A protein surface that mixes charged side chains, hydrophobic groups and exposed backbone poses a chemical problem: a binder must repay the cost of removing water from each polar group it covers. The target here, the large ribosomal RNA subunit accumulation protein YceD from Candidatus Kentron, presents such a surface across a helix, a strand and their neighboring loops.

Target sequence: MLRELPKLVYPLRLARSERVLRGRIALARMDRLQPLLATDVGCVEVNLDFGSDDQGYLSIQGKMRTELRLICQRCLGAMPFRVESDIRLNMISSDSQTAKHLKKQISPGFEPLVVMDEGTAMTLSDIVEDELILTLPAVPRHPDDACGIVGRSRIAESTYYDDRNKPFSVLESLMGRQENGVLGKK

Starting minibinder, 70 residues: MEPYWMLVLGGFDAAVEIIAERHGREPTRRDRKLINRIIDRHIDRFFESGERDVDAALRRIRRELRRALR

Modelled complex:
């Protein structure tokens, strides 16, 4: 059974023990994603191997999986967005003594993760959230023809009142450049 | 520190001590797999039981590690 993972982690200690963390992280804990989400219900499932990579560098390697509900930037409605992605991070240190084995070198296909020292915790959700943000489209939107325009659907008004002195049209003005040729009512 | 980390980190540190005292070496990869399996079993039991005494759980982990890493 996948459990909720702890808020804090100690990446260097975990790498030394070659530990695997497998569990889930609530989307509600991912503050930077919140403006992009239609809902924060749900979680990200992760499987994270702490240790060293093939080049001998300290690493976090694993996978994350989730289904997000993003806010479509065209229609402002919810859009499902599935993420199944690899996490490949090399730990690099800004500290001199505790981290002198950590070098500012990154293996191919890896991203840097700056760690302070063995005694300094990091927020796990921040690490995973960074990786999630990298997977997102710059402008989330439904595939072509899948948007519903909220409150702005135009029904082709094919009903004509045969009124030769037709001074009125139903006003339904929603066009961005100029709202439709259908303007003013009475 | 959260109890989860007290058990994980404290358990691993104990295993390193035991191996150093008895064998004069660092843990091998095989040792680390065994150590992590033992620790995980105790963590699962600790949280399933609702136990709150982390020190008692650490003592049980250390006892099993001494037997397994002899």
């Amino acid at each position: 059974m996948l459990r909720e993972l702890p808020k804090l982690v100690y990446p260097l200690r975990l790498a030394r023990s070659e530990r695997v963390l497998r569990g889930r992280i609530a989307l509600a804990r991912m503050d930077r994603l919140q403006p992009l989400l239609a809902t924060d219900v749900g979680c990200v499932e992760v499987n994270l191997d702490f240790g060293s990579d093939d080049q001998g560098y300290l690493s976090i390697q694993g996978k994350m999986r989730t289904e997000l509900r993003l806010i479509c930037q065209r229609c402002l409605g919810a859009m499902p967005f599935r993420v199944e992605s690899d996490i490949r991070l090399n730990m690099i240190s800004s500290d001199s003594q505790t981290a002198k084995h950590l070098k500012k070198q990154i293996s191919p296909g890896f991203e840097p993760l700056v760690v302070m020292d063995e005694g300094t915790a990091m927020t796990l959700s921040d690490i995973v959230e960074d990786e999630l943000i990298l997977t997102l489209p710059a402008v989330p939107r439904h595939p072509d023809d899948a948007c519903g325009i909220v409150g702005r659907s135009r029904i082709a008004e094919s009903t004509y009142y045969d009124d030769r002195n037709k001074p009125f049209s139903v006003l339904e003005s929603l066009m961005g450049r100029q709202e439709n040729g259908v303007l003013g009512k009475k | 520190m959260e109890p989860y980390w007290m058990l994980v980190l404290g358990g691993f540190d104990a295993a390193v001590e035991i191996i150093a005292e008895r064998h004069g070496r660092e843990p091998t990869r095989r040792d680390r797999k065994l150590i992590n399996r033992i620790i995980d079993r105790h963590i699962d039991r600790f949280f399933e039981s609702g136990e709150r005494d982390v020190d008692a759980a650490l003592r049980r982990i250390r006892r099993e590690l001494r037997r397994a890493l002899r």

Every structure and outcome below is computed by a model, and none is measured. Mutations always refer to the binder, and each mutant is built on and compared with the current lead, initially the starting design.

## Mutant 1: M1F+E2Y

In the binder's opening loop, Met1 rests on target Tyr10 and Glu2 on target Pro6. With both made aromatic, predicted affinity decreases. The model finds no reliable placement for this mutant, so contacts cannot explain the loss.

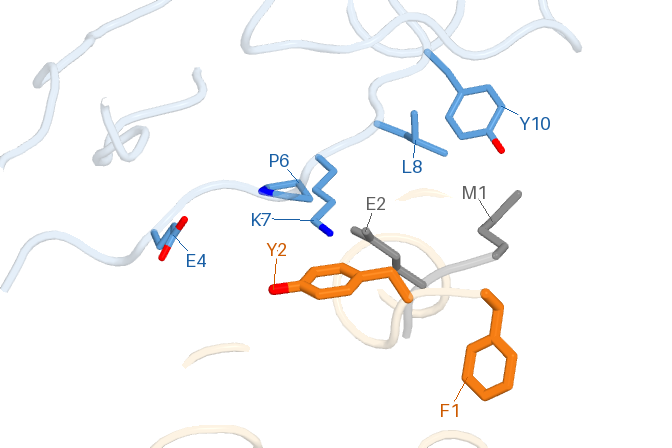
M1F+E2Y near target Pro6, Lys7 and Tyr10, with old side chains gray, new ones orange and target residues blue. Throughout, dashed lines are the polar contacts of just the one model drawn; some don't hold up in repeat predictions, and the text doesn't count them.

## Mutant 2: R32K+E48D

On the binder's second helix, Arg32 lies against target Ser17 and forms a salt bridge with Glu18, while binder Glu48 has no steady partner. The predicted effect is strongly positive, and this mutant becomes the current lead.

Lys32 keeps those contacts and adds a hydrogen bond to the backbone of target Arg16, although binder Met1 leaves target Tyr10. Asp48 also lacks a steady partner, so a better fit of the shorter lysine is plausible, but the pair does not isolate it.

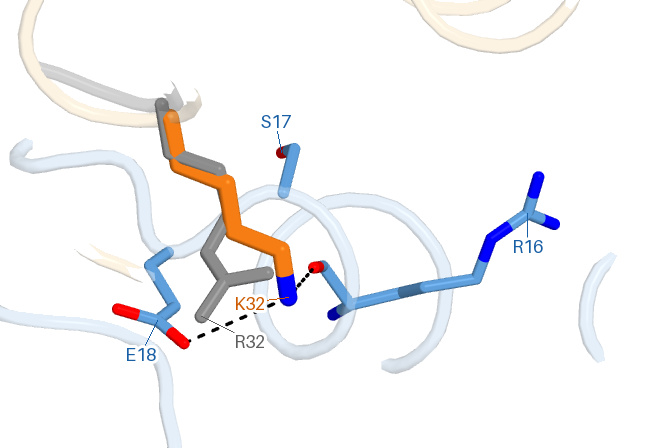
R32K beside target Arg16, Ser17 and Glu18.

## Mutant 3: L9M+D13N

On the binder's first helix, Leu9 touches target Tyr10 and Arg13, and binder Asp13 pairs with that arginine. This mutant is less likely to bind, by the model. Met9 keeps the leucine's contacts, but neutral Asn13 loses the salt bridge, a likely cost, and binder Phe12 parts from target Arg16.

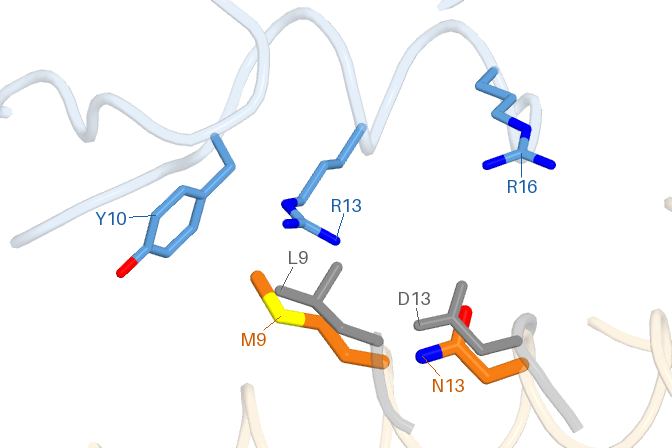
L9M+D13N with target Tyr10, Arg13 and Arg16.

## Mutant 4: L9W+F12Y

Binder Leu9 meets target Tyr10 and Arg13; a turn away, binder Phe12 covers target Arg16 and Ser17. Enlarging both is predicted to strengthen binding, and both mutations are carried forward.

Trp9 now lies on target Arg13 and Leu14, while Tyr12 retains only target Ser17. Binder Tyr4 and Asn36 gain packing against target Leu21 and Arg19, respectively. The broad indole may suit this surface, though either mutation could be responsible.

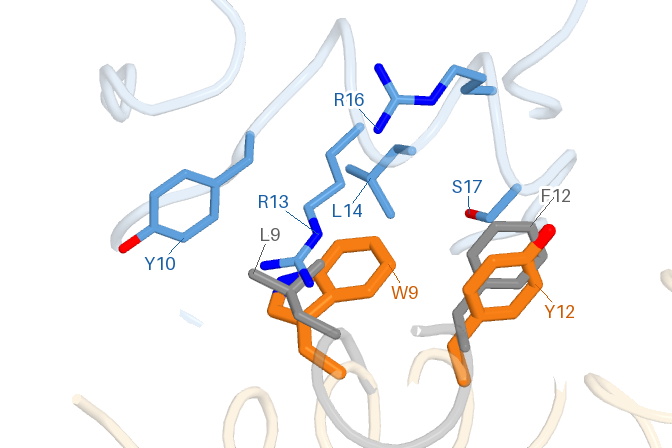
L9W+F12Y among target Tyr10, Arg13, Leu14, Arg16 and Ser17.

## Mutant 5: Y4E+N36E

Binder Tyr4 sits on target Pro6 and Leu21, and binder Asn36 hydrogen-bonds to target Arg19 and the backbone of Ser17 and Glu18. Predicted affinity decreases sharply with glutamate at both positions. No dependable complex emerges, perhaps because a carboxylate neither suits a hydrophobic patch nor donates hydrogen bonds as an amide does.

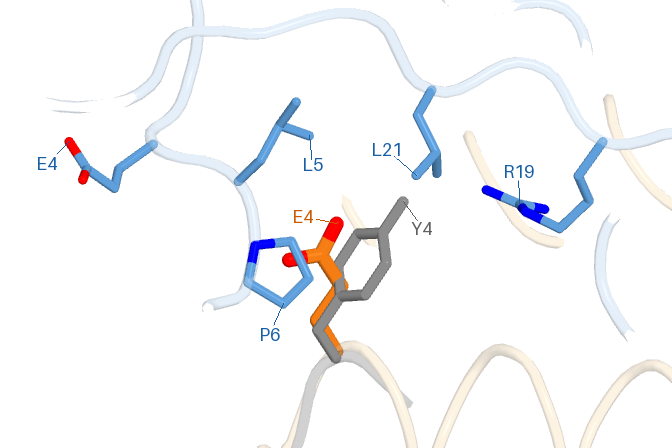
Y4E laid onto the earlier design's pose, near target Pro6, Arg19 and Leu21.

## Mutant 6: V8E

Val8, on the binder's first helix, leans against target Arg19. The predicted effect of an acid here is negative. Glu8 forms salt bridges with target Arg13 and Arg19, and binder Trp9 gains contacts with target Tyr10 and Arg13. However, binder Trp5, Trp9 and Asn36 lose packing on target Leu21, Leu14 and Arg19, respectively. The charge pairs apparently fail to repay the lost packing and the cost of desolvation.

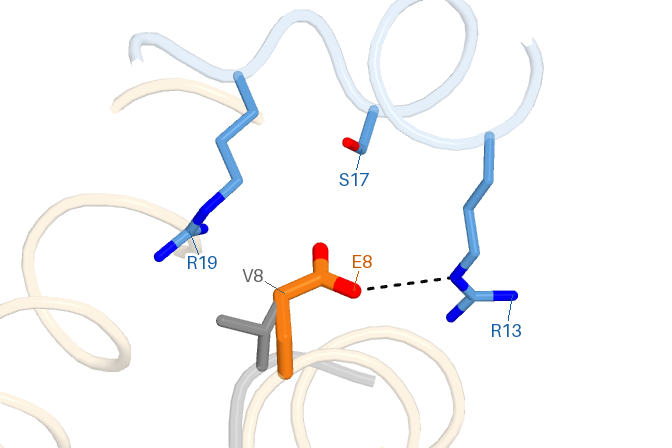
V8E with target Arg13, Ser17 and Arg19.

## Mutant 7: D40F

Asp40, on the binder's second helix, makes a salt bridge with target Arg19. Phenylalanine is predicted to weaken binding greatly. The binder's position becomes uncertain, which suggests that this arginine needs its counter-charge or that a ring does not fit.

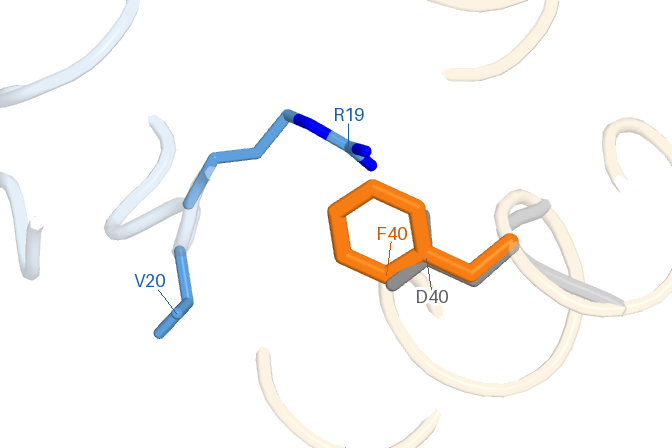
D40F laid onto the earlier design's pose, beside target Arg19 and Val20.

## Mutant 8: W5I+I39Y

Binder Trp5 spans target Pro6, Leu8, Val9, Tyr10, Leu14 and Leu21 and hydrogen-bonds to the Leu8 backbone; binder Ile39 only grazes target Arg19. By the model, this mutant is far less likely to bind.

Ile5 reaches just Pro6 and Tyr10 of the target, and its side chain cannot hydrogen-bond. Tyr39 remains peripheral, and binder Lys32 slips off target Ser17. Position 5 is the likelier cause, though it is not changed alone.

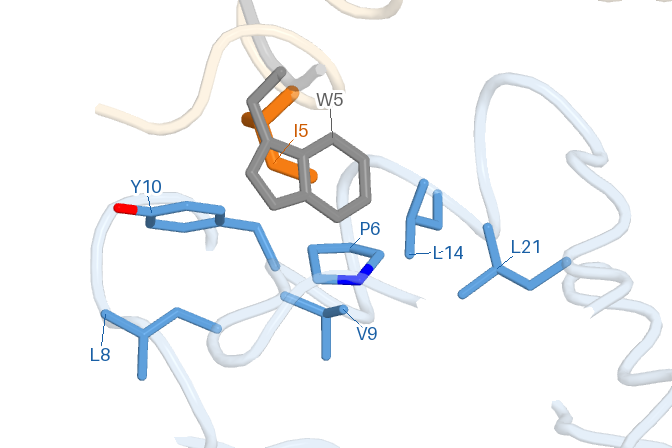
W5I among target Pro6, Leu8, Tyr10, Leu14 and Leu21.

## Mutant 9: Y4F

This mutation removes the hydroxyl from binder Tyr4, which covers target Pro6 and Leu21. Predicted affinity is about unchanged, and the current lead stays. Phe4 holds both contacts, so the ring seems sufficient, even though binder Trp5 and Asn36 lose some packing.

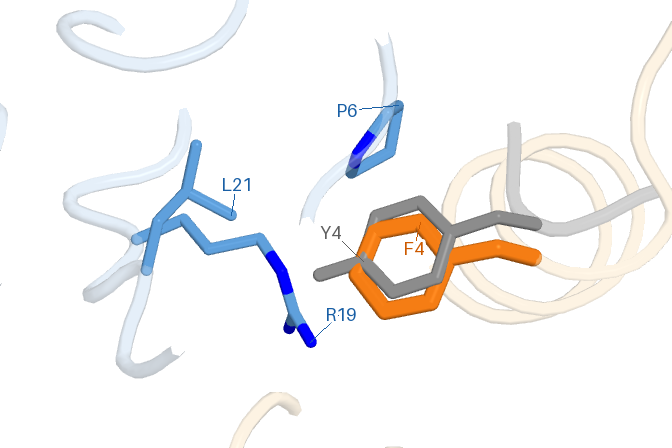
Y4F against target Pro6, Arg19 and Leu21.

## Mutant 10: Y4K+W5L

Binder Tyr4 and Trp5 together cover the target's hydrophobic patch around Pro6 and Leu21, with the tryptophan also bonded to the backbone of target Leu8. Replacing both has a strongly negative predicted effect. The model cannot place the binder with confidence, possibly because a charge meets the patch just as a hydrogen-bond donor disappears.

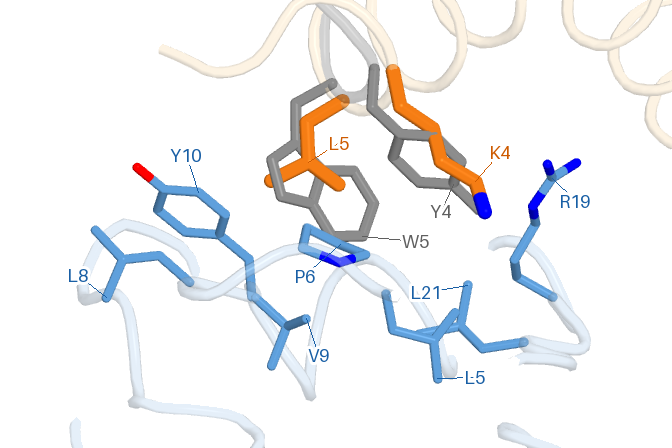
Y4K+W5L near target Pro6, Leu8, Tyr10 and Leu21.

## Mutant 11: W5N

Binder Trp5, with its broad hydrophobic footprint and its bond to the backbone of target Leu8, gives way to a small amide. Predicted affinity increases, making this mutant the current lead.

Asn5 keeps the backbone bond but packs against only target Tyr10. Binder Glu2 gains contact with target Lys7, and binder Trp9 with target Ser17. Tryptophan and asparagine can both donate a side-chain hydrogen bond, whereas isoleucine and leucine cannot, so that bond probably matters more than bulk.

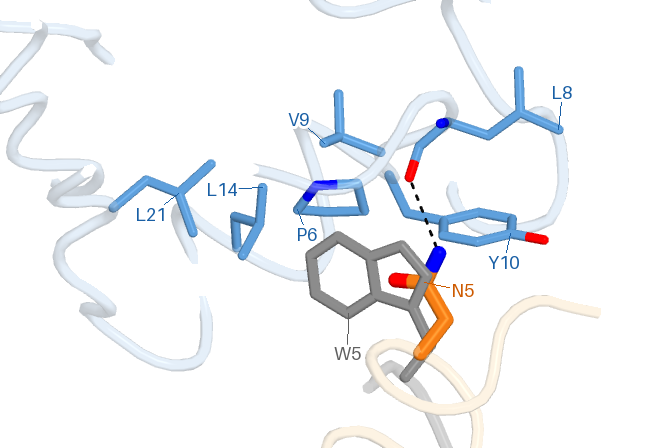
W5N with target Pro6, Leu8, Val9, Tyr10, Leu14 and Leu21.

## Mutant 12: I39L+D48N

Binder Ile39 and Asp48 merely brush target Arg19 and Arg3, respectively. The predicted effect is neutral, and neither mutation is kept. Leu39 stays marginal and Asn48 has no steady contact, as befits the rim of an interface; binder Asn36 loses its packing on target Arg19 without evident cost.

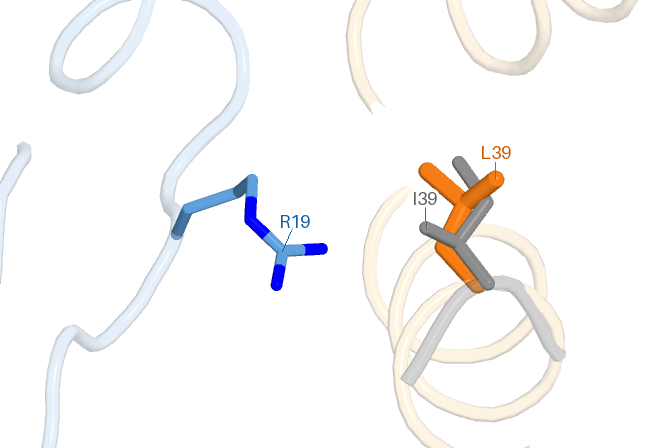
I39L beside target Arg19.

## Mutant 13: I39Q+D40Y

Binder Ile39 skims target Arg19, while binder Asp40 pairs with its charge. Together these mutations are predicted to weaken binding severely, leaving no trustworthy bound structure. As in D40F, a ring replaces the carboxylate, which points to position 40 without excluding a part for Gln39.

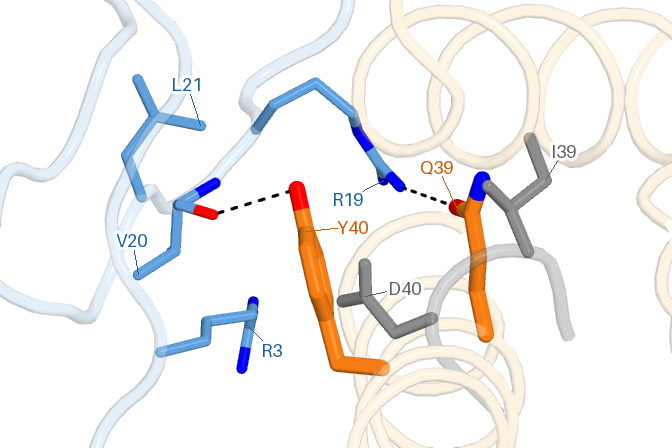
I39Q+D40Y near target Arg3, Arg19, Val20 and Leu21.

## Mutant 14: V8L

Binder Val8, in contact with target Arg19, grows by one carbon. The mutant is about as likely to bind, by the model, and valine is retained. Leucine makes the same contact; taken with V8E, this suggests that nonpolar character counts for more than exact size.

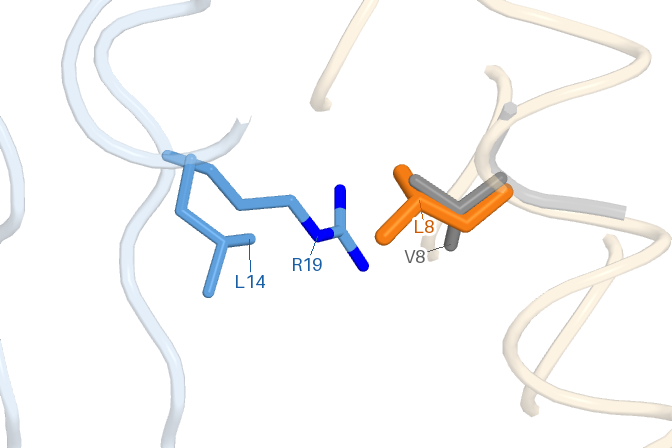
V8L with target Leu14 and Arg19.

## Mutant 15: Y4L+N36Q

In the current lead, Tyr4 covers target Pro6 and Leu21 and also hydrogen-bonds to Arg19. Binder Asn36 bonds to that arginine and to the target backbone at Ser17 and Glu18. A large decrease in predicted affinity follows the double change.

Leu4 retains only target Pro6. Gln36 still touches target Arg19 but bonds to the backbone of Val20 instead, and binder Glu2 loses target Lys7. Both the missing ring and the redirected, longer amide may contribute.

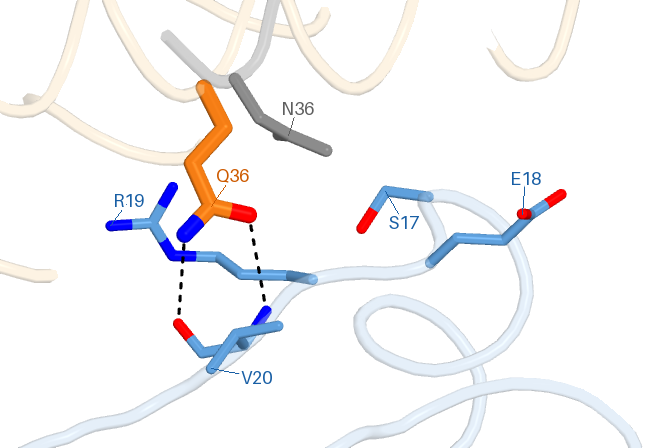
N36Q alongside target Ser17, Glu18, Arg19 and Val20.

## Mutant 16: R29E

Arg29, early in the binder's second helix, forms a salt bridge with target Glu18. Reversing its charge leaves predicted affinity much the same, and the current lead stands. Glu29 now sits near a like charge, so the contacts do not explain the tolerance; water or nearby binder Lys32 may soften the repulsion.

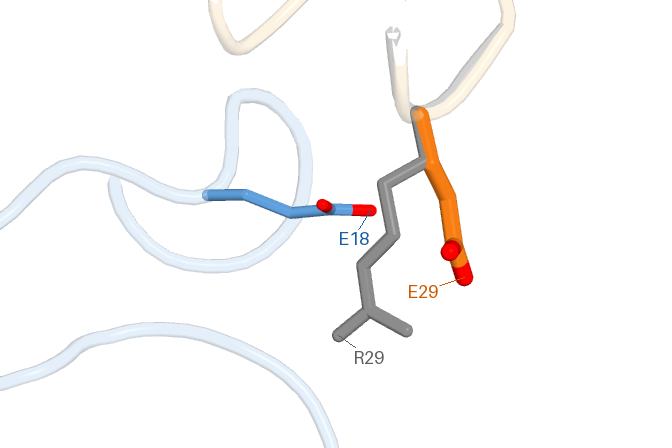
R29E near target Glu18.

## Mutant 17: D44E+F47Y

Late in the binder's second helix, Asp44 pairs with target Arg3, and binder Phe47 lies against the same residue. The predicted effect is negligible, so the mutations are not adopted. Glu44 and Tyr47 reproduce these interactions, presumably because charge and ring are both preserved.

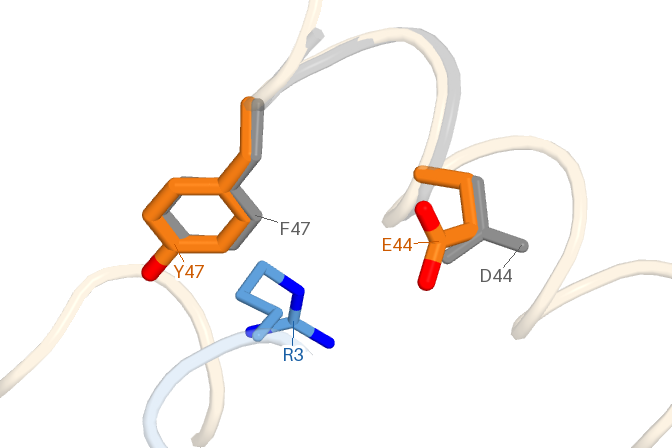
D44E+F47Y around target Arg3.

## The final design

The best design overall is mutant 11, which carries W5N+L9W+F12Y+R32K+E48D. Its interface is modelled with confidence, and its predicted affinity is far above that of the start.

Final sequence: MEPYNMLVWGGYDAAVEIIAERHGREPTRRDKKLINRIIDRHIDRFFDSGERDVDAALRRIRRELRRALR

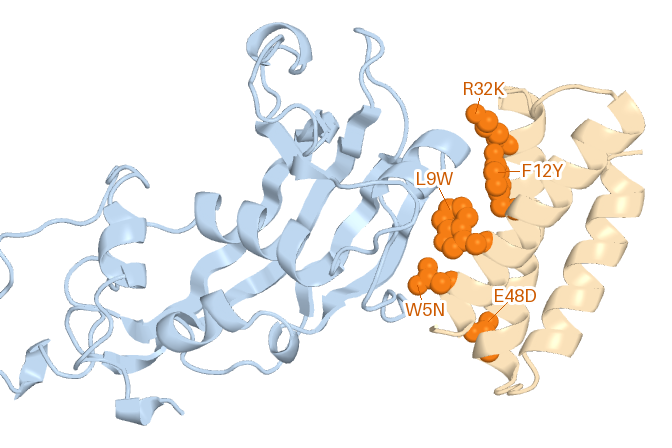
The whole final complex, with the target pale blue, the binder pale orange and side chains that differ from the start as orange spheres.

On the binder's first helix, the predictions favor an aromatic ring at position 4 over target Pro6 and Leu21, a hydrogen-bond donor at 5 for the backbone of target Leu8, and a nonpolar residue at 8. Tryptophan at 9 and tyrosine at 12, tested together, cover the target helix, beside an acid at 13 for target Arg13.

On the second helix, they favor lysine at 32 and asparagine at 36 to engage the target backbone from Arg16 to Glu18, and aspartate at 40 for target Arg19. The evidence for positions 13, 32 and 36 comes only from paired mutations. Positions 39, 44, 47 and 48 accept conservative changes, and 29 even a charge reversal.

The model disfavors an acid at 8, a ring at 40, and aromatic residues at 1 and 2 together. It also disfavors combinations that remove the ring at 4, put an aliphatic side chain at 5, or lengthen or charge the amide at 36.